A binder for this site on a Campylobacter flavodoxin-like protein, a putative NAD(P)H quinone dehydrogenase/reductase, faces mixed chemistry. Aromatic rings, charged side chains and loop backbone share one surface, and any polar group that gets buried needs a partner to replace water.

Target sequence: MKTTLIMSHPYFEDSRVNRALFEAAKGVPDVSVRHLEAIYGSDTRAFDVKAEQDLLIGADRIVFQFPMFWFSVPPMLKAYMDEVLRGKFINDNGNSKLDGKELQIAISIGAQESEYSKKGSVKFTLGEILLPLQLGAYYCGMTFNRIFAAGGALGATEADIKAHVQRYVKLLRNELEEDEYQI

Starting minibinder, 72 residues: SYDDMNSAQLDARAQELLAAIRAGGGRADVKDLAKLYRKVKERPDVSLSAKTEKEIQEAFVFSGFDVDFKDD

Predicted structure:
Amino acid sequence: MKTTLIMSHPYFEDSRVNRALFEAAKGVPDVSVRHLEAIYGSDTRAFDVKAEQDLLIGADRIVFQFPMFWFSVPPMLKAYMDEVLRGKFINDNGNSKLDGKELQIAISIGAQESEYSKKGSVKFTLGEILLPLQLGAYYCGMTFNRIFAAGGALGATEADIKAHVQRYVKLLRNELEEDEYQI
Amino acid sequence: SYDDMNSAQLDARAQELLAAIRAGGGRADVKDLAKLYRKVKERPDVSLSAKTEKEIQEAFVFSGFDVDFKDD
Repeated sequence: MKTTLIMSHPYFEDSRVNRALFEAAKGVPDVSVRHLEAIYGSDTRAFDVKAEQDLLIGADRIVFQFPMFWFSVPPMLKAYMDEVLRGKFINDNGNSKLDGKELQIAISIGAQESEYSKKGSVKFTLGEILLPLQLGAYYCGMTFNRIFAAGGALGATEADIKAHVQRYVKLLRNELEEDEYQI
Repeated sequence: SYDDMNSAQLDARAQELLAAIRAGGGRADVKDLAKLYRKVKERPDVSLSAKTEKEIQEAFVFSGFDVDFKDD
């Protein structure tokens, strides 16, 4: 499955979990990776929109990889969606260039995943928190895959990171089973 | 070092960091709390109280990046 992986992390060099995930993704066949801040810095108006759109057209699956920032996306990923996913690219008389493609979220979260539930301290699931991304996928004609989460990121041990990486590589190879999403 | 502390000492230190975070939200305190929690998870001979464990999770819920927070 040809995959374009868009990673947004403004502090990537200091990242333990997202850096490990991103580096592992580079080794997966048919996965092309892009770190937005490495290409465009923090300039929300610097996107080469045509080039970014062409990369999305060429993929069967689009992955957004990012750490949660205030229950949402980092700034450059938000700007990417605002500047790239618009106009006739996503709506030309009801047709989208992204029609039928998959959107896969790969999010790192600071707390254990169990906290993002009705009974957890957050009171909302990741699916509920990230509904705007699901709606965006729908609006662009894409399907929305089950969210991949790397929980416990702020206290992650080396063993935790290794387990997240192993699951992420399986996800990207289309080998991750439903009972392997949560750890 | 957290490597030399027992469960009671680690719990007390975690509570001090939680209190500091709540009182003014020093980003260095969140970094140190994450470091403490990681050390506790690596040591099978120690544990935090259920209350402290829950409060640490609550301090981590809004963000998912595992970087050193920088002081302003």

All structures and binding outcomes here are computed, not measured. Each variant is compared with the template, the best design so far.

## Variant 1: V67N

Binder loop residue Val67 touches target Asp14 and Ser15. What does a polar amide do here?

Prediction: Predicted binding is stronger, and V67N enters the template. The pose shifts, Asn67 meets target Phe69, and binder Lys41 gains a hydrogen bond to the target's Gly155 backbone. The benefit may come from this wider rearrangement.

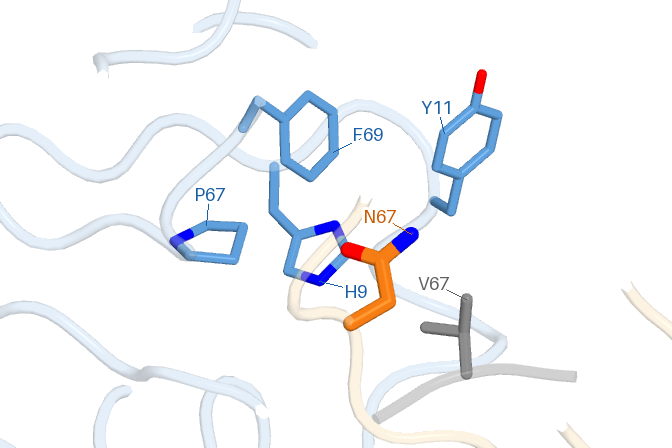
V67N near target His9, Tyr11, Pro67 and Phe69 (blue), with the old side chain (gray) overlaid on the pose of the new (orange). Dashes in these pictures mark polar contacts in a single prediction; the text goes by what most predictions agree on, which may be fewer bonds.

## Variant 2: D11E

Asp11, in binder helix 1, has no steady target contact. Does a longer acid matter?

Prediction: The mutation is predicted to be harmless but is not kept. Glu11 finds no lasting partner either, which probably explains the tie.

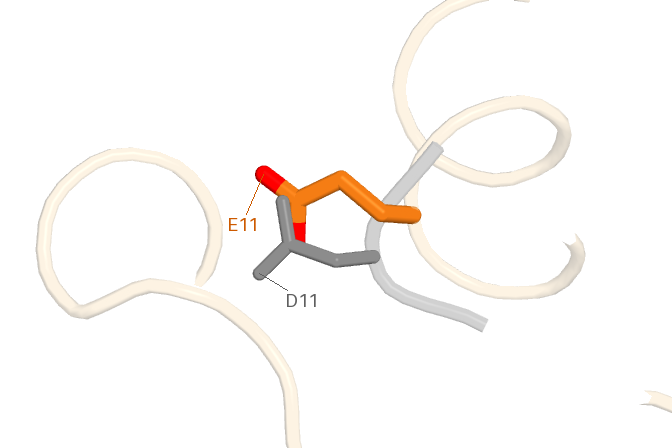
D11E, with no target residue near enough to show.

## Variant 3: D66H

Binder loop residue Asp66 hydrogen-bonds to target Tyr116 and the Met68 backbone, and touches Ile109 and Gly110. How does histidine compare?

Prediction: It comes out level, and the template stays. His66 rests against target Tyr11, while binder Asn67 picks up a bond to the target's Met68 backbone, perhaps offsetting the losses.

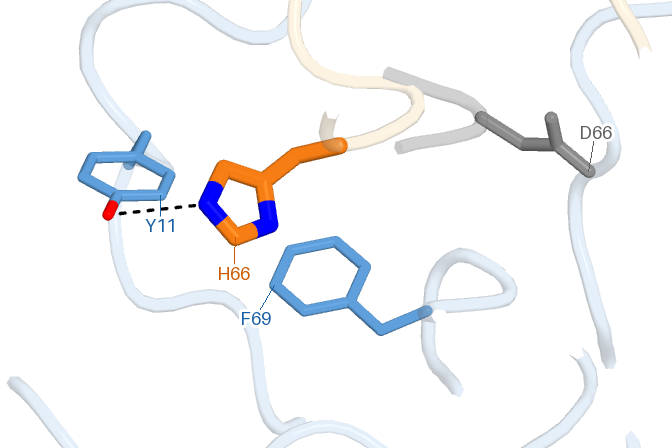
D66H near target Tyr11 and Phe69, with the old binder overlaid on the new pose.

## Variant 4: K41L

Lys41, in binder helix 2, forms a salt bridge with target Asp160, bonds to the Gly155 backbone and touches Thr157. What happens with leucine?

Prediction: Predicted binding is weaker. Leu41 still touches Thr157 but makes neither polar link, suggesting that lysine's charged tip matters.

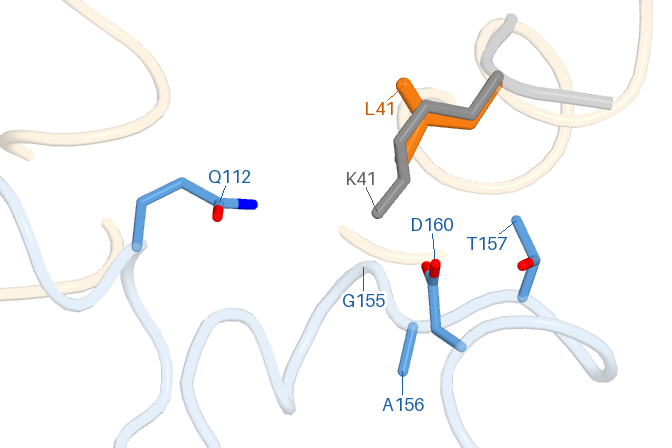
K41L beside target Gly155, Thr157 and Asp160.

## Variant 5: G64V

Binder loop residue Gly64 hydrogen-bonds through its backbone to target Trp70. What does adding a side chain do?

Prediction: The predicted gain is large, and G64V joins V67N in the template. Val64 bonds backbone to backbone with Trp70 and nestles against target Trp70 and Phe71. Binder Asn67 gains a bond to the target's Met68 backbone, and binder Asp71 pairs with target Arg16. Valine plausibly buries aromatic surface while steadying the loop.

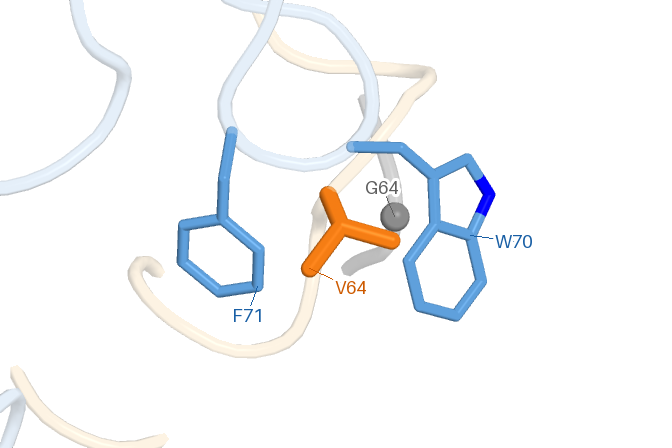
G64V beside target Trp70 and Phe71.

## Variant 6: K41Y

Binder Lys41 still engages target Gly155, Thr157 and Asp160. How does an aromatic ring fare?

Prediction: It falls far behind. No reliable pose emerges, so contacts cannot explain the result, though losing the positive charge is a likely factor, as with leucine.

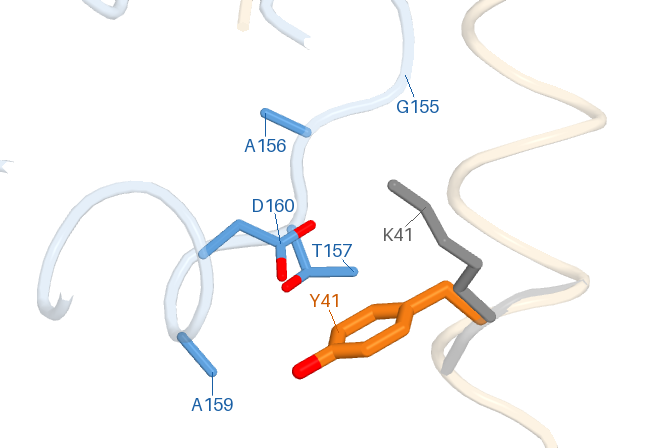
K41Y overlaid on the earlier pose, near target Gly155, Thr157 and Asp160.

## Variant 7: F65G

Binder loop residue Phe65 lies against target Tyr11 and Phe69. What follows from removing its side chain?

Prediction: The result is a predicted loss. Gly65 only grazes target Phe69, and binder Asp71 loses its salt bridge. The missing aromatic packing is the probable cause.

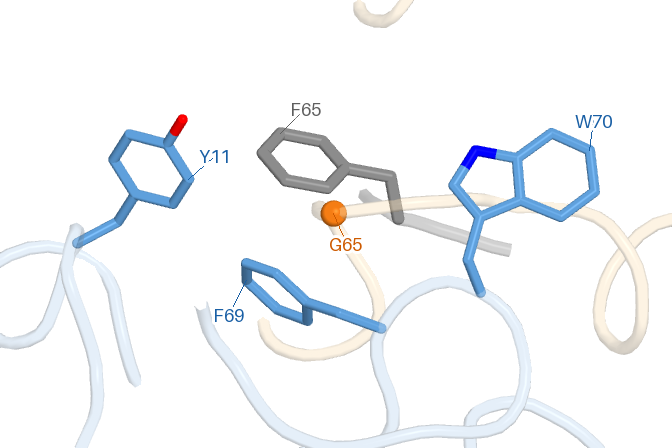
F65G near target Tyr11, Phe69 and Trp70.

## Variant 8: F60P

Phe60, in binder helix 3, contacts target Ala111 and Leu154. What does proline do?

Prediction: Predicted binding is much weaker. Pro60 has no steady target contact, and binder Ala34 also parts from Leu154. Lacking a backbone NH, proline may distort the helix besides removing a hydrophobic anchor.

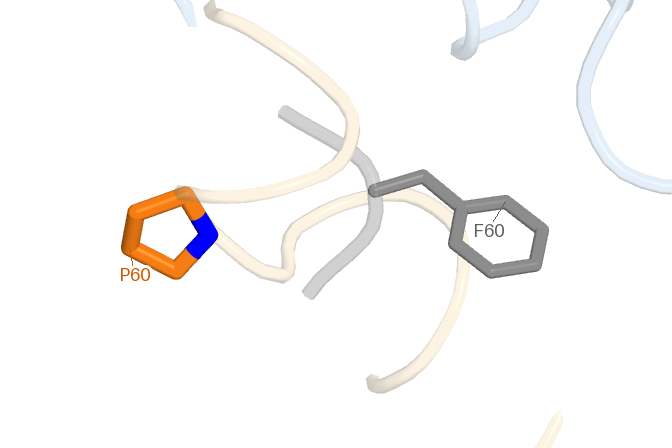
F60P, with the old binder overlaid on the new pose and no target residue near enough to show.

## Variant 9: R38M

Arg38, in binder helix 2, lies along target Gly155, Ala156 and Thr157, near the like charge of target Arg16. How does neutral methionine compare?

Prediction: It is predicted to be very harmful. Met38 touches the same three residues, so local packing does not explain this. Hydrogen bonds lost elsewhere, from binder Tyr37 to target Gln112 and binder Asn67 to target Met68, may contribute.

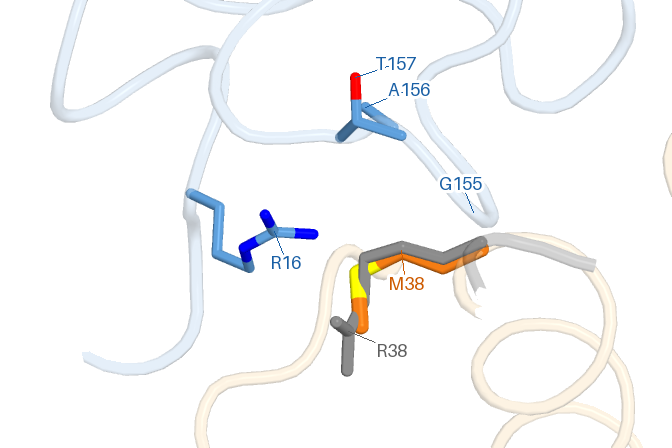
R38M beside target Arg16, Gly155, Ala156 and Thr157.

## Variant 10: N67Y

Binder Asn67 now bonds to the target's Met68 backbone and touches Leu154. What changes with tyrosine?

Prediction: A large predicted loss follows. Tyr67 contacts target Tyr11 and Phe69 instead, and binder Phe65 loses its hold on Tyr11. The ring seems to compete with a neighbor while giving up a hydrogen bond.

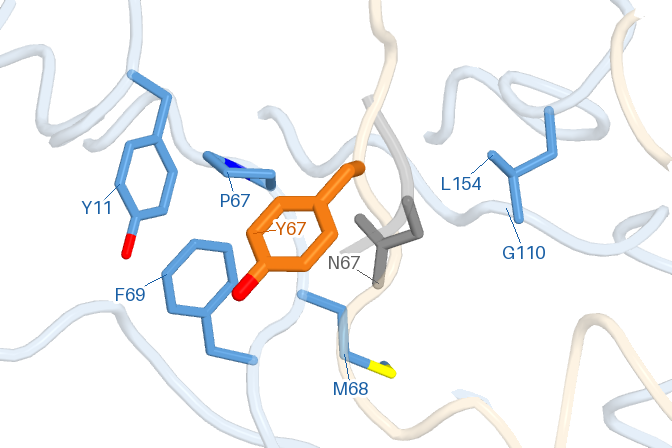
N67Y among target Tyr11, Met68, Phe69 and Leu154.

## Variant 11: Q57W

Gln57, in binder helix 3, touches target Gln112 and Glu115 and bonds to the Gln112 backbone. What is the effect of tryptophan?

Prediction: The variant comes out far behind. Trp57 adds contacts with target Ala111 and Gly152 but lacks the hydrogen bond, and binder Tyr37 and Lys41 lose theirs. Extra surface apparently cannot repay those polar links.

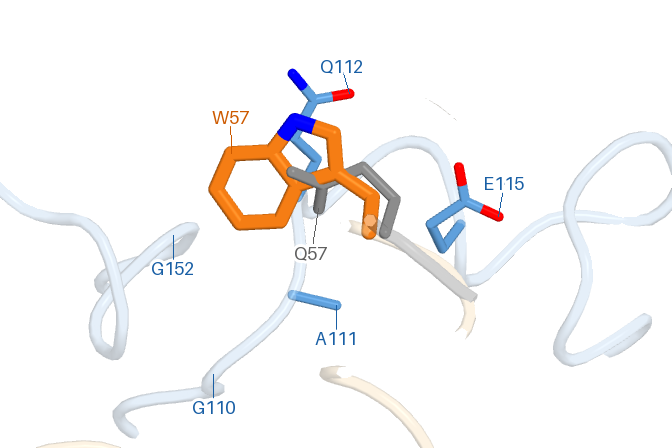
Q57W near target Ala111, Gln112, Glu115 and Gly152.

## Variant 12: F65L

Binder Phe65 meets the aromatic target residues Tyr11 and Phe69. How does an aliphatic side chain fare?

Prediction: Predicted binding is far weaker. Leu65 merely brushes both, suggesting that the ring's reach and flat face matter. The contacts do not explain why leucine costs more than glycine.

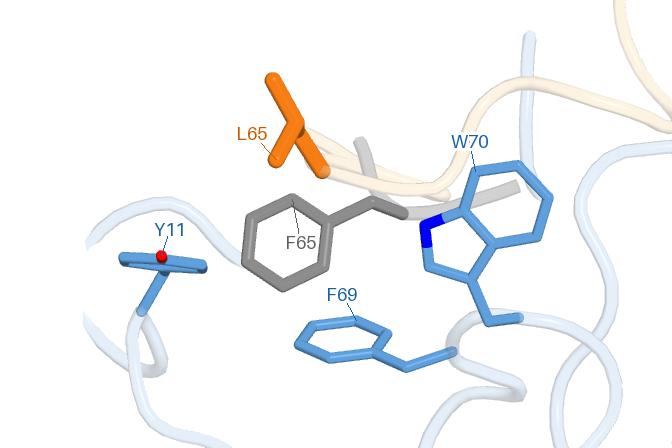
F65L near target Tyr11, Phe69 and Trp70.

## Variant 13: Q57Y

Binder Gln57 bonds to the target's Gln112 backbone. What happens with tyrosine, a ring bearing a hydroxyl?

Prediction: The predicted loss is large. Tyr57 touches target Gln112 and Glu115 without making that bond. As with tryptophan, a rigid ring probably cannot place its polar group where glutamine does.

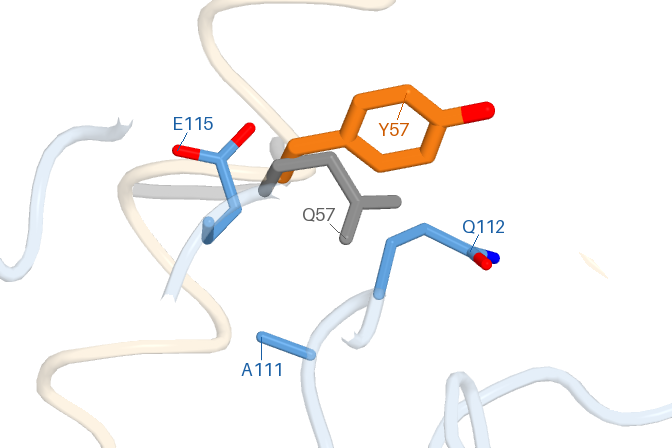
Q57Y beside target Ala111, Gln112 and Glu115.

## Variant 14: N67M

Binder Asn67 engages target Met68 and Leu154. What does a flexible, nonpolar side chain do here?

Prediction: Methionine lands well behind the template, a large loss. Met67 touches target Tyr11 and forfeits the Met68 bond, while binder Asp68 loses its bond to target His9. Taken with valine and tyrosine, this suggests a preference for a small polar residue.

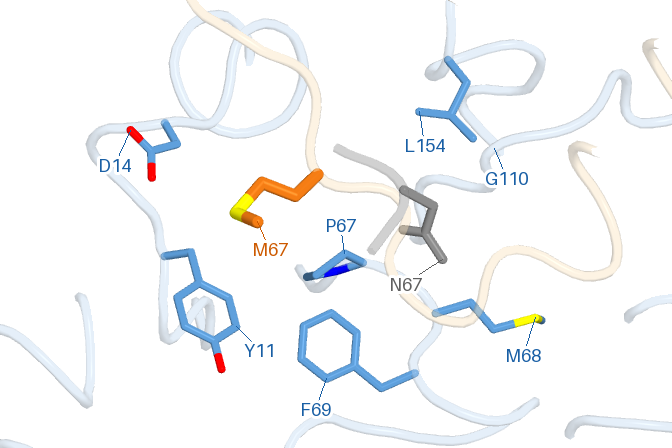
N67M among target Tyr11, Met68, Phe69 and Leu154.

## Variant 15: D68H

Binder loop residue Asp68 hydrogen-bonds to target His9, Ser15 and Asn18, and to the backbone of Arg16, Val17 and Asn18. How does histidine compare?

Prediction: The mutation is predicted to be very harmful. His68 holds no steady contact. A compact carboxylate suits the backbone NH groups at the start of a helix, a role the bulkier, mostly neutral ring presumably cannot fill.

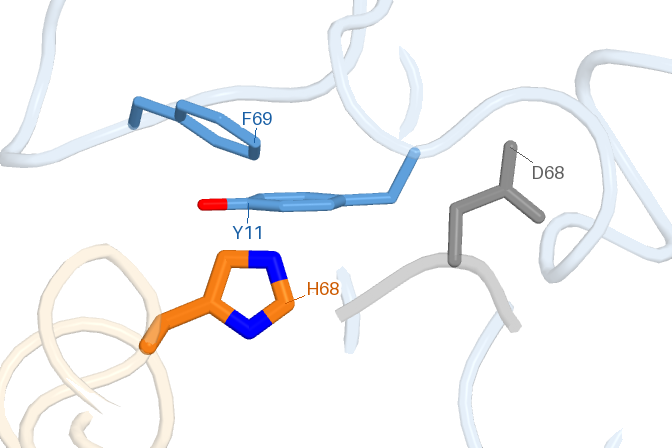
D68H near target Tyr11 and Phe69, with the old binder overlaid on the new pose.

## Variant 16: V61L

Val61, in binder helix 3, sits against target Glu115 and Val122. What does one more carbon do?

Prediction: It makes predicted binding much weaker. Leu61 touches target Ala111, Tyr116 and Val122, but binder Tyr37, Phe65 and Asp71 each lose an interaction. The longer side chain may nudge the binder out of place.

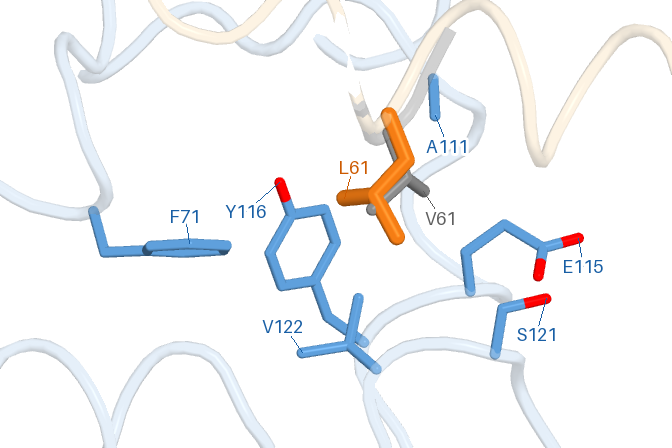
V61L among target Ala111, Glu115, Tyr116 and Val122.

## Variant 17: R38N

Binder Arg38 runs along target Gly155 to Thr157. How does a short amide fare?

Prediction: It comes out far behind. Asn38 bonds to the target's Gly155 and Ala156 backbone but packs only against Gly155, to which binder Lys41 loses its bond. Since methionine also trails, arginine's length and charge may both matter.

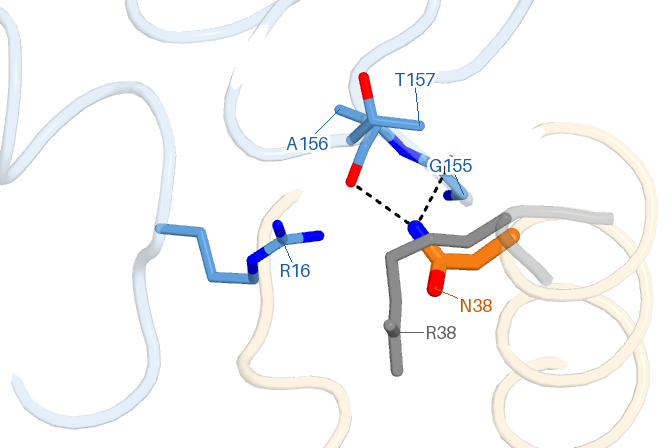
R38N beside target Arg16, Gly155, Ala156 and Thr157.

## What the target wants

The best design is V67N+G64V, with a confidently modelled interface and far stronger predicted binding than the start.

Final sequence: SYDDMNSAQLDARAQELLAAIRAGGGRADVKDLAKLYRKVKERPDVSLSAKTEKEIQEAFVFSVFDNDFKDD

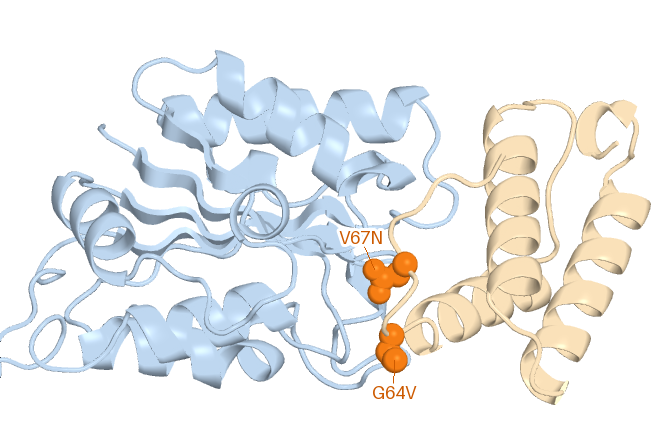
The final complex, target pale blue and binder pale orange, with the V67N+G64V side chains as orange spheres.

In the binder's loop, the predictions favor a small hydrophobic residue at 64 against target Trp70 and Phe71, and an aromatic ring at 65 against target Tyr11 and Phe69. Short polar groups follow: an amide at 67 for the target's Met68 backbone, and a carboxylate at 68 for the helix start around target Arg16.

On the binder's helices, they favor Arg38 along target Gly155 to Thr157, positive Lys41 opposite target Asp160, and the Gln57 amide at target Gln112. Binder Phe60 and compact Val61 supply hydrophobic packing against target Leu154 and Val122, respectively.

The predictions argue against trading side chains that bond to the target's backbone for hydrophobic bulk, and against removing the ring at binder position 65, enlarging 61 or putting proline at 60. They also favor keeping binder Arg38, despite the like charge nearby.